A histidine on a β-strand, surrounded by tyrosine, leucine and lysine side chains, marked the site where a nanobody (VHH) was modeled against a DUF2218 domain-containing protein from Pseudomonadaceae. All structures were computed, so every effect on binding is a prediction and not a measurement.

Target sequence: MLTTYATLDTSEAHRLIKRLCAHWSHKLTVEAEDGLGRIDFGESRCLLTADTERLHIKLDCPDEAASGRMQQVVFDHLKRMAKAELAEPLWSSSNVE

Starting nanobody: QVQLVETGGGLVQPGGSLKLSCAASGSTSRIVLVGWYRQAPGKQRELVATMFRSGRAISEDSVKGRFTISRDNAKNTVYLQMNSLKPEDTAVYYCNAVIRSNDRFDYWGQGTQVTVSS

Co-folded model of the target and the binder:
Amino acid sequence: MLTTYATLDTSEAHRLIKRLCAHWSHKLTVEAEDGLGRIDFGESRCLLTADTERLHIKLDCPDEAASGRMQQVVFDHLKRMAKAELAEPLWSSSNVE
Amino acid sequence: QVQLVETGGGLVQPGGSLKLSCAASGSTSRIVLVGWYRQAPGKQRELVATMFRSGRAISEDSVKGRFTISRDNAKNTVYLQMNSLKPEDTAVYYCNAVIRSNDRFDYWGQGTQVTVSS
């Protein structure tokens, strides 16, 4: 299991979590609460938390290839849903922002 | 920050029960969910149950109907009630707290060993 973290600078974090969760809610197991989302992609899992100026993302994936694919999938969807432009994040194995 | 201490592990026969505790201390008001994970020897760590801040509780499919997560907010403690234990439930059980913070996404406890053996 490979875990990676990213932080995106955005004031839209709550809205983005809701939109991302809604996107997959009928196809995948999704759990959403205010400022918190969990999306199960089978062997991979995405957890998102909202802060006032940031969106925090944790990805658990089975290997490096899956991790790279899921990082891109998650960011691409967020980028399309955001009203303001999102800078591409730095993904890290470190549990520090 | 947050410190997590798991207790309640031990040796139990198949069909038996155990109740694990995850006591949280520190900046506990920032916790938005607590998960119980397990890792058996040679296997990947897997999520078995989640307690959301709202009080919503989920047991994952591998343990659904046998494990129940609950909490006591006054004690800042989350529990895992494990019933109908099987040898394949043998693992180190960890609690994980996800927090709302700029410093760190989550915290792990040290783990507690559960051994199910005849």
């Amino acid at each position: 299991m490979l875990t990676t973290y990213a932080t995106l600078d955005t004031s839209e974090a709550h809205r983005l979590i809701k939109r991302l969760c809604a996107h997959w809610s009928h196809k995948l197991t999704v759990e959403a609460e205010d400022g918190l989302g969990r999306i199960d992609f089978g062997e991979s899992r995405c957890l998102l938390t909202a802060d006032t100026e940031r969106l925090h993302i944790k990805l658990d994936c089975p290997d490096e290839a899956a991790s790279g694919r899921m990082q891109q999938v998650v960011f691409d969807h967020l980028k399309r849903m955001a009203k303001a432009e999102l800078a591409e994040p730095l993904w890290s194995s470190s549990n520090v922002e | 920050q947050v410190q997590l201490v798991e207790t309640g592990g031990g040796l139990v026969q198949p069909g038996g029960s155990l109740k694990l505790s995850c006591a949280a201390s520190g900046s506990t008001s920032r916790i938005v969910l607590v998960g119980w994970y397990r890792q058996a020897p040679g296997k990947q760590r897997e999520l078995v149950a989640t307690m959301f801040r709202s009080g919503r509780a989920i047991s994952e499919d591998s343990v659904k109907g046998r494990f129940t997560i609950s909490r006591d907010n006054a004690k800042n403690t989350v529990y895992l009630q494990m019933n109908s234990l099987k040898p394949e439930d043998t693992a180190v059980y960890y609690c994980n707290a996800v927090i709302r913070s700029n410093d760190r996404f989550d915290y792990w406890g040290q783990g507690t060993q559960v051994t199910v053996s005849s």

Initially, the binder's CDR3 loop lay against that histidine, target His56, and nearby Tyr5, Leu47 and Lys58. CDR2 faced target Glu31, Glu33 and Arg38, while CDR1 touched target Leu36 and Leu47. Each variant was made by mutating the best binder so far, called the parent.

The first mutation, I58V, shortened a CDR2 isoleucine that rested against target Glu31. Predicted affinity was higher, and this variant became the parent. Val58 only grazed Glu31, but binder Ser54 gained a backbone hydrogen bond to target Glu33, and binder Glu60 a salt bridge to target Arg45. The smaller side chain may have let its neighbors settle closer.

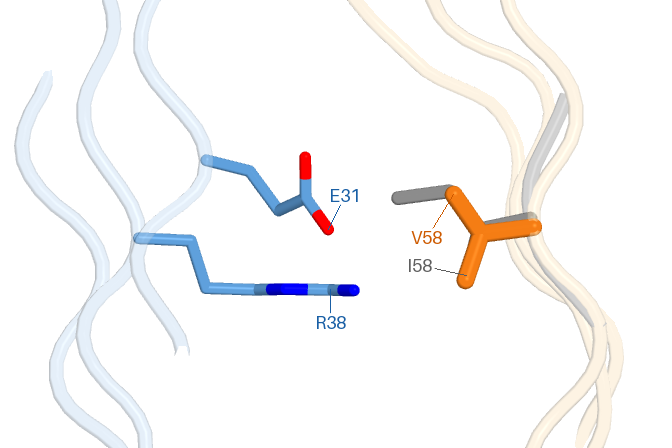
I58V is shown with target Glu31 and Arg38, with the old side chain gray, the new one orange and target residues blue. The close-ups each come from a single predicted structure, whose polar contacts are dashed; the discussion ignores those that don't recur across predictions.

F105Y added a hydroxyl to the CDR3 phenylalanine that contacted target Tyr5, Leu47, Thr49 and His56 through Lys58. Predicted binding was greatly reduced. Tyr105 stayed against target Tyr5 and His56 and hydrogen-bonded to Thr7, but gave up the other contacts. Accommodating the polar hydroxyl probably drew the ring out of position.

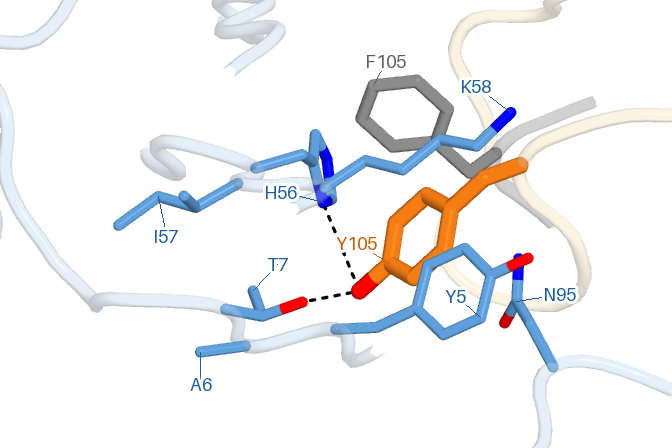
F105Y is shown with target Tyr5, Thr7, His56 and Lys58.

N102R and D103T changed CDR3, where Asn102 hydrogen-bonded to target His56 and Asp103 skimmed target Val96 and Glu97. Predicted binding was essentially unchanged, and the parent was kept. Arg102 made only light contacts, while Thr103 formed a backbone hydrogen bond with target Glu97, perhaps offsetting the lost bond to His56.

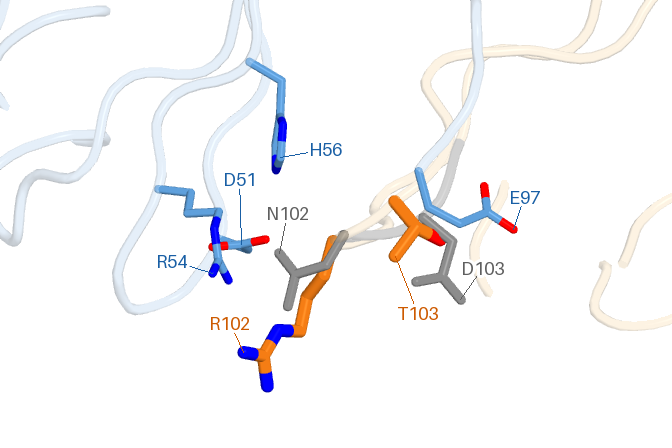
N102R and D103T appear beside target Asp51, Arg54, His56 and Glu97.

R53N replaced a CDR2 arginine at the fringe of target Glu33, and F105D replaced the ring lying against target Tyr5, Leu47 and His56. This variant was a far poorer predicted binder. It could not be placed reliably on the target. Exchanging a large nonpolar ring for a short acid was a plausible cause, although the mutations were not separated.

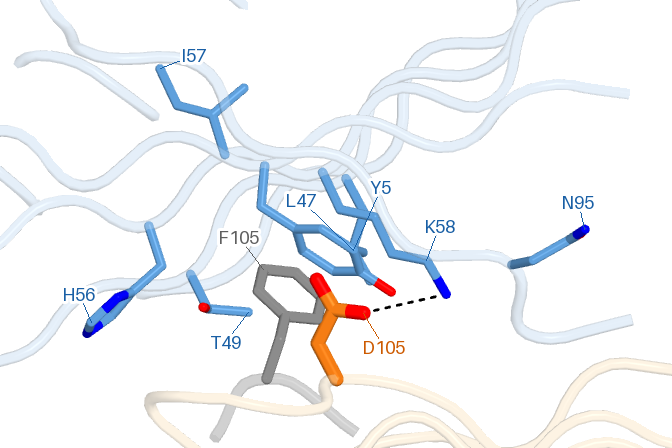
F105D is drawn with target Tyr5, Leu47, His56 and Lys58.

F52P removed the CDR2 ring that covered target Glu31, Glu33 and Leu36, while R104I replaced a CDR3 arginine touching target Asn95. Together they were predicted to weaken binding. The nanobody shifted, with Pro52 retaining only Glu31 and Ile104 scarcely reaching Asn95. The loss of a broad aromatic surface may have contributed.

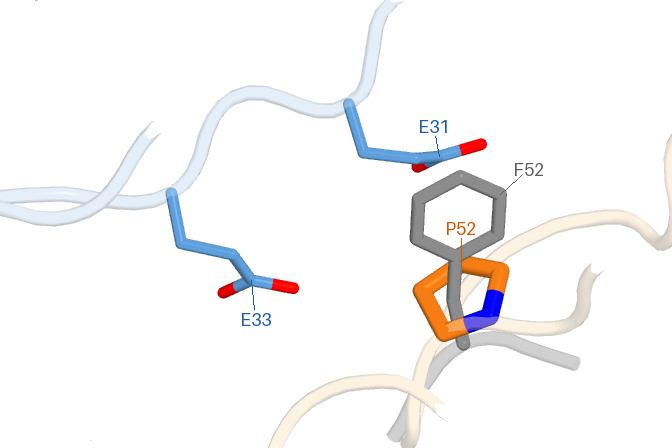
F52P is shown with target Glu31 and Glu33, with the old binder overlaid on the new pose.

In CDR3, S101G replaced a serine with a backbone hydrogen bond to target His56, and D103L replaced the aspartate loosely touching target Val96 and Glu97. Predicted binding was improved, and both mutations were carried forward. In a shifted pose, Leu103 lay against target Tyr5, Leu47 through Thr49 and His56 through Lys58, and Gly101 made a backbone hydrogen bond to Thr49. Glycine's flexibility may have helped the loop bury the leucine, but neither mutation was tested alone.

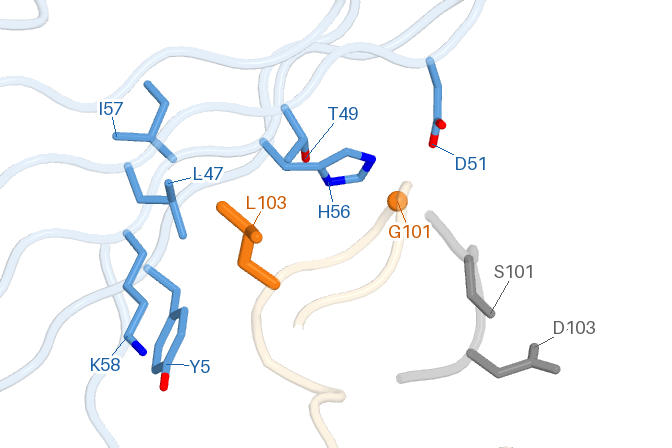
D103L and S101G appear with target Tyr5, Leu47, Thr49 and His56, with the old binder overlaid on the new pose.

The next variant combined T50E, N102Y and L103V. In the parent, CDR2 Thr50 hydrogen-bonded to target Arg38, binder Asn102 brushed target His56, and binder Leu103 covered the patch around target Leu47. Predicted affinity was much lower. Although Glu50 formed a salt bridge with Arg38, the pose moved, Tyr102 made little contact, and Val103 left the patch for target Val96. The new charge pair apparently could not compensate for the lost packing.

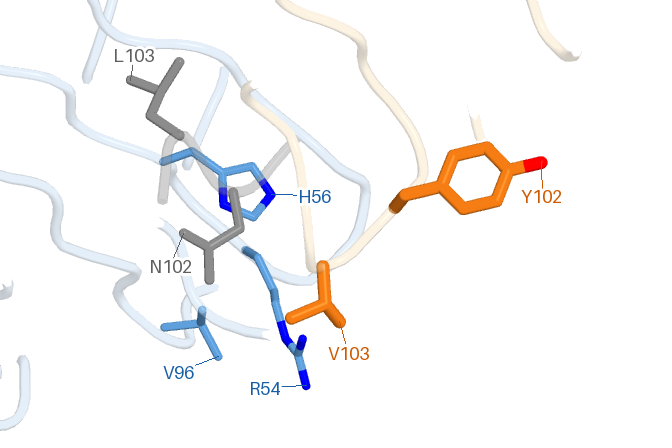
L103V and N102Y appear with target Arg54, His56 and Val96, with the old binder overlaid on the new pose.

V32L lengthened a CDR1 valine in contact with target Leu36. Predicted affinity stayed about the same, so the parent was retained. Leu32 also reached target Thr49, but that contact brought no evident benefit.

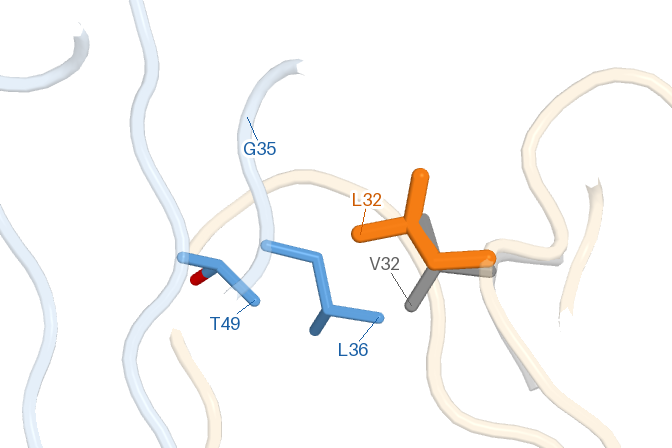
V32L is shown beside target Gly35, Leu36 and Thr49.

S54I, V58T and R100D were introduced together. Binder Ser54 had hydrogen-bonded to target Glu33, binder Val58 lightly met target Glu31 and Arg38, and CDR3 Arg100 grazed target Ala50 and Asp51. The combination was expected to hurt binding substantially. Ile54 kept the backbone bond to Glu33 but lost the side-chain bond, Thr58 hydrogen-bonded to Arg38, and Asp100 had no stable partner. Removing the serine hydroxyl and placing an acid near target Asp51 were both possible costs.

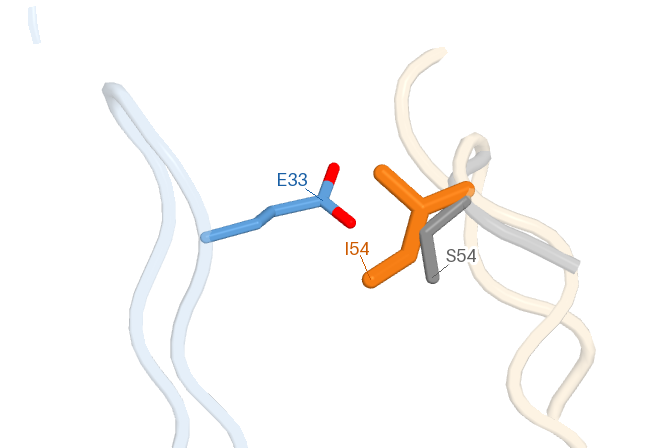
S54I is drawn next to target Glu33.

V32L was then combined with V98I and N102R. The parent's Val32 touched target Leu36, its CDR3 Val98 touched target Leu47, and its Asn102 just reached target His56. This variant was a better predicted binder and became the parent. Leu32 added target Thr49, Ile98 stayed on Leu47, and Arg102 made a backbone hydrogen bond to His56 while lying against target Arg54 despite their like charges. As the pose shifted, binder Arg100 gained a salt bridge to target Asp51, and binder Leu103 left target Tyr5 and Leu47. V32L alone and N102R with D103T had been neutral, so the gain may have come from V98I or from the combination.

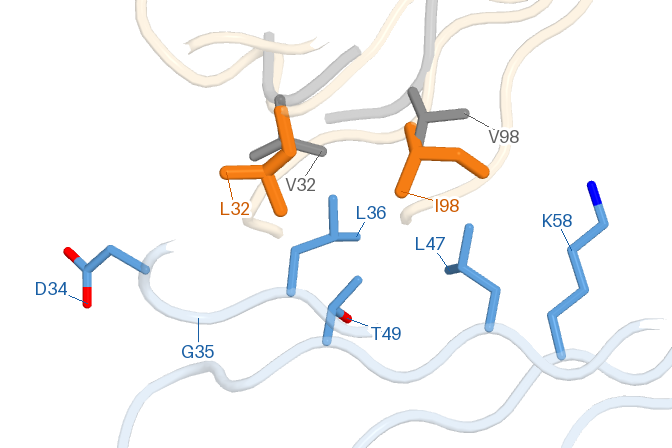
V32L and V98I are shown with target Leu36, Leu47, Thr49 and Lys58.

F105E put an acid in place of the ring that now contacted target Tyr5, His56, Lys58 and Asn95. The mutation was predicted to weaken binding sharply. Glu105 lost those contacts and sat near target Glu97, suggesting that charge repulsion compounded the loss of packing.

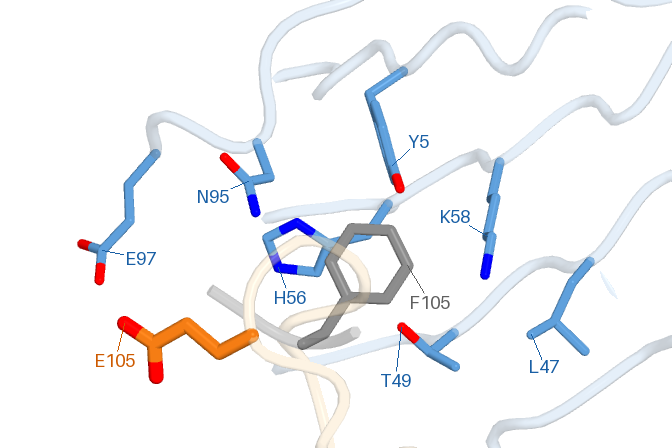
F105E appears with target Tyr5, His56, Lys58 and Glu97.

L32V and R102N restored starting residues, while F105W enlarged the ring beside target Tyr5 and His56. Binder Leu32 had touched target Leu36 and Thr49, and binder Arg102 target Arg54 and His56. Predicted affinity was far lower. Trp105 remained on the patch and Asn102 made backbone hydrogen bonds, but Val32 lost Thr49, and the salt bridge from binder Arg100 to target Asp51 disappeared. The bulkier ring or the reversions may have disturbed CDR3.

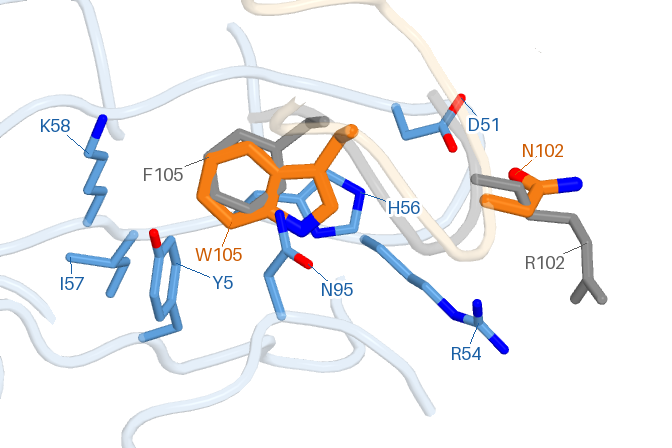
F105W and R102N are drawn with target Tyr5, Asp51, Arg54 and His56.

F52W, I98E and G101N altered the ring over target Glu31, Glu33 and Leu36, the isoleucine on target Leu47, and the glycine bonded to target His56. Predicted binding was strongly reduced. Trp52 added target Arg38 and Glu98 paired with target Lys58, but Asn101 had no lasting contact, and binder Arg100 and Arg102 lost their bonds to target Asp51 and His56. A charge beside Leu47 or the loss of glycine may have unsettled the loop.

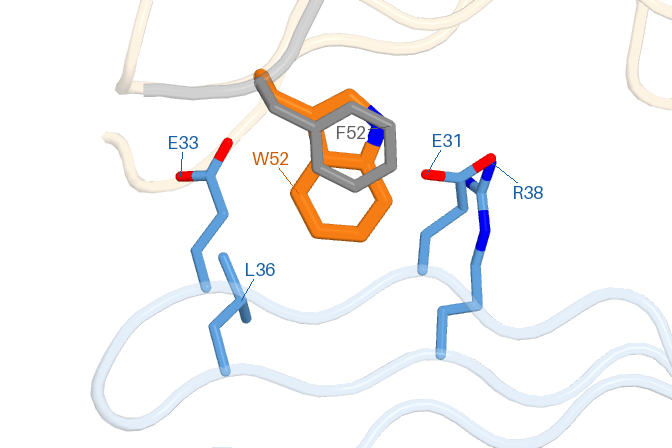
F52W is shown with target Glu31, Glu33, Leu36 and Arg38.

R53H and R104M replaced arginines, the first marginally touching target Glu33 and the second resting on target Asn95 and Val96. The result was a much poorer predicted binder. His53 had no persistent contact, while Met104 moved onto target Thr49 and His56, and binder Phe105 lost target Tyr5 and His56. Methionine may have competed with the ring for that surface.

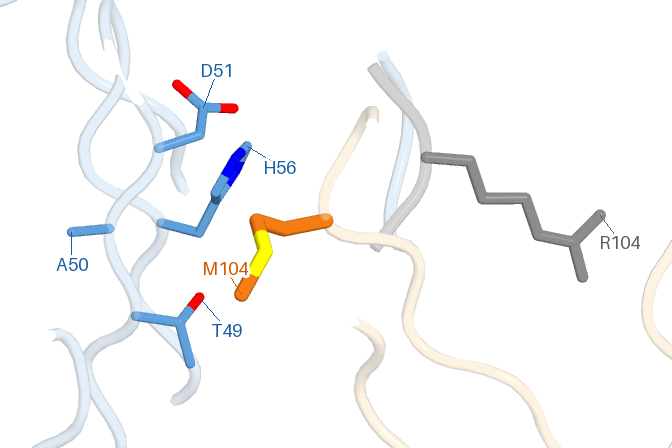
R104M appears with target Thr49, Ala50, Asp51 and His56, with the old binder overlaid on the new pose.

R100K and D106Y changed charged CDR3 residues, which formed salt bridges with target Asp51 and Lys58 and hydrogen bonds with target Thr52 and Tyr5, respectively. The pair was expected to hurt binding severely. No dependable pose emerged, so new contacts could not be assigned. Lysine keeps a positive charge, whereas tyrosine cannot replace aspartate in a salt bridge, making D106Y the likelier, though unproven, cause.

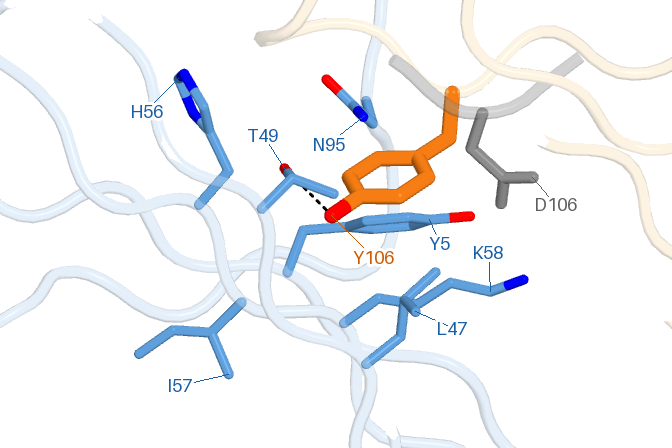
D106Y is drawn with target Tyr5, His56, Lys58 and Asn95.

L32I moved the branch point of the side chain touching target Leu36 and Thr49. Predicted affinity was markedly lower. Ile32 kept both partners, so its own contacts did not explain the drop. Elsewhere, binder Arg100 and Gly101 lost their bonds to target Asp51 and His56, hinting that shape at this CDR1 position influenced CDR3.

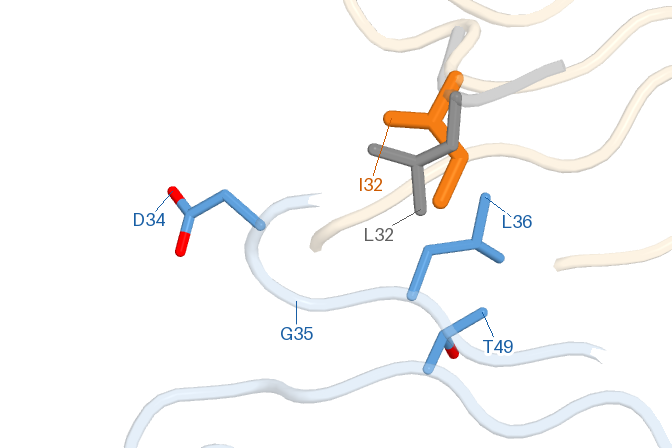
L32I is shown beside target Asp34, Gly35, Leu36 and Thr49.

R53L replaced the arginine at the edge of target Glu33, and L103V shortened a leucine whose only contact was now a backbone hydrogen bond to target Asn95. These mutations were predicted to weaken binding greatly. Leu53 remained peripheral and Val103 moved to target Glu97, while binder Thr50 and Arg100 lost their bonds to target Arg38 and Asp51. A β-branched valine may suit this loop poorly, although L103V was never tested alone.

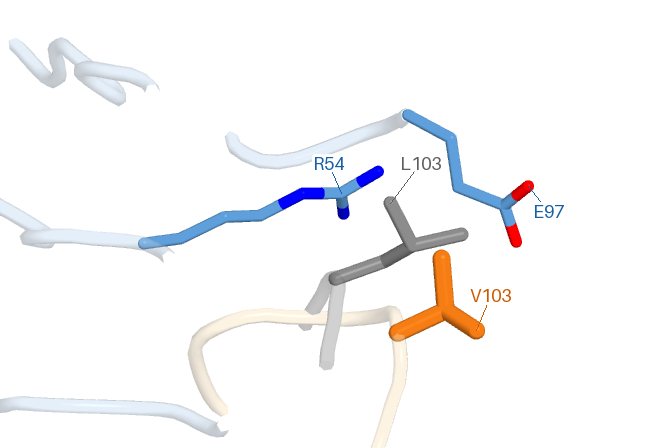
L103V appears with target Arg54 and Glu97.

F52Y, S54G and F105M changed the ring over target Glu31, Glu33 and Leu36, the serine bonded to Glu33, and the ring against target Tyr5 and His56. Predicted binding was much reduced. Tyr52 kept its partners and Met105 made broad contact with the strands, but Gly54 lost the hydrogen bonds to Glu33, and binder Arg100 parted from target Asp51. These polar losses may have outweighed the methionine's packing.

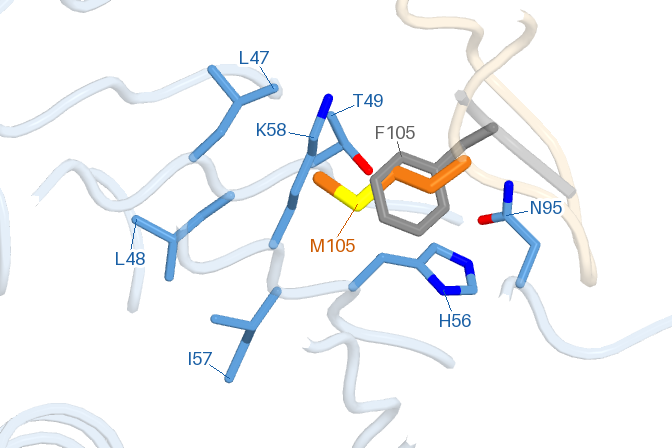
F105M is shown with target Leu47, Thr49, His56 and Lys58.

The best design overall carried V32L, I58V, V98I, S101G, N102R and D103L. Its predicted affinity was far higher than that of the starting nanobody, and its interface was modeled with confidence.

Final nanobody: QVQLVETGGGLVQPGGSLKLSCAASGSTSRILLVGWYRQAPGKQRELVATMFRSGRAVSEDSVKGRFTISRDNAKNTVYLQMNSLKPEDTAVYYCNAIIRGRLRFDYWGQGTQVTVSS

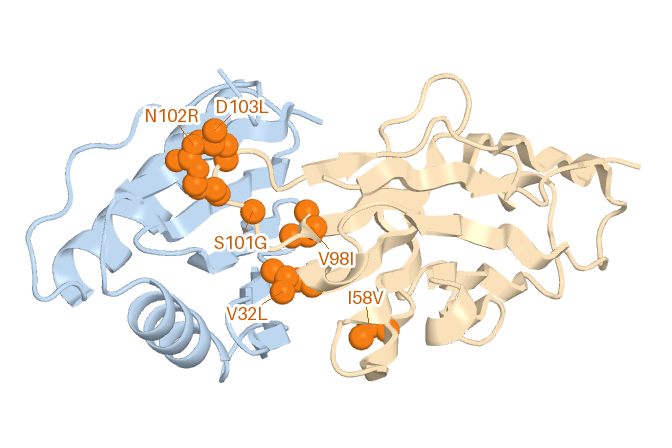
The final complex is shown with the target pale blue, the binder pale orange and side chains that differ from the start as orange spheres.

Against this target, the predictions favored a CDR3 that combined nonpolar packing with flanking salt bridges. Binder Phe105 lay against target Tyr5, His56 and Lys58, and binder Ile98 against target Leu47, while binder Arg100 and Asp106 paired with target Asp51 and Lys58. The Asp51 bridge vanished in many poorer predicted binders, even when Arg100 was not mutated. Gly101 and Leu103 were favored as a pair, perhaps ultimately for the loop shape they allowed.

Outside CDR3, the favored binder had Phe52 over target Glu31, Glu33 and Leu36, the small hydroxyl residues Thr50 and Ser54 facing target Arg38 and Glu33, and a compact valine at position 58. The predictions argued most directly against tyrosine or glutamate at binder position 105 and isoleucine in place of Leu32. Other replacements of Phe105, valine at 103 and loss of Ser54 or Asp106 were also disfavored, though only in combination with other mutations. An added contact or salt bridge was generally not expected to help when it came at the cost of the polar anchors in CDR2 and CDR3.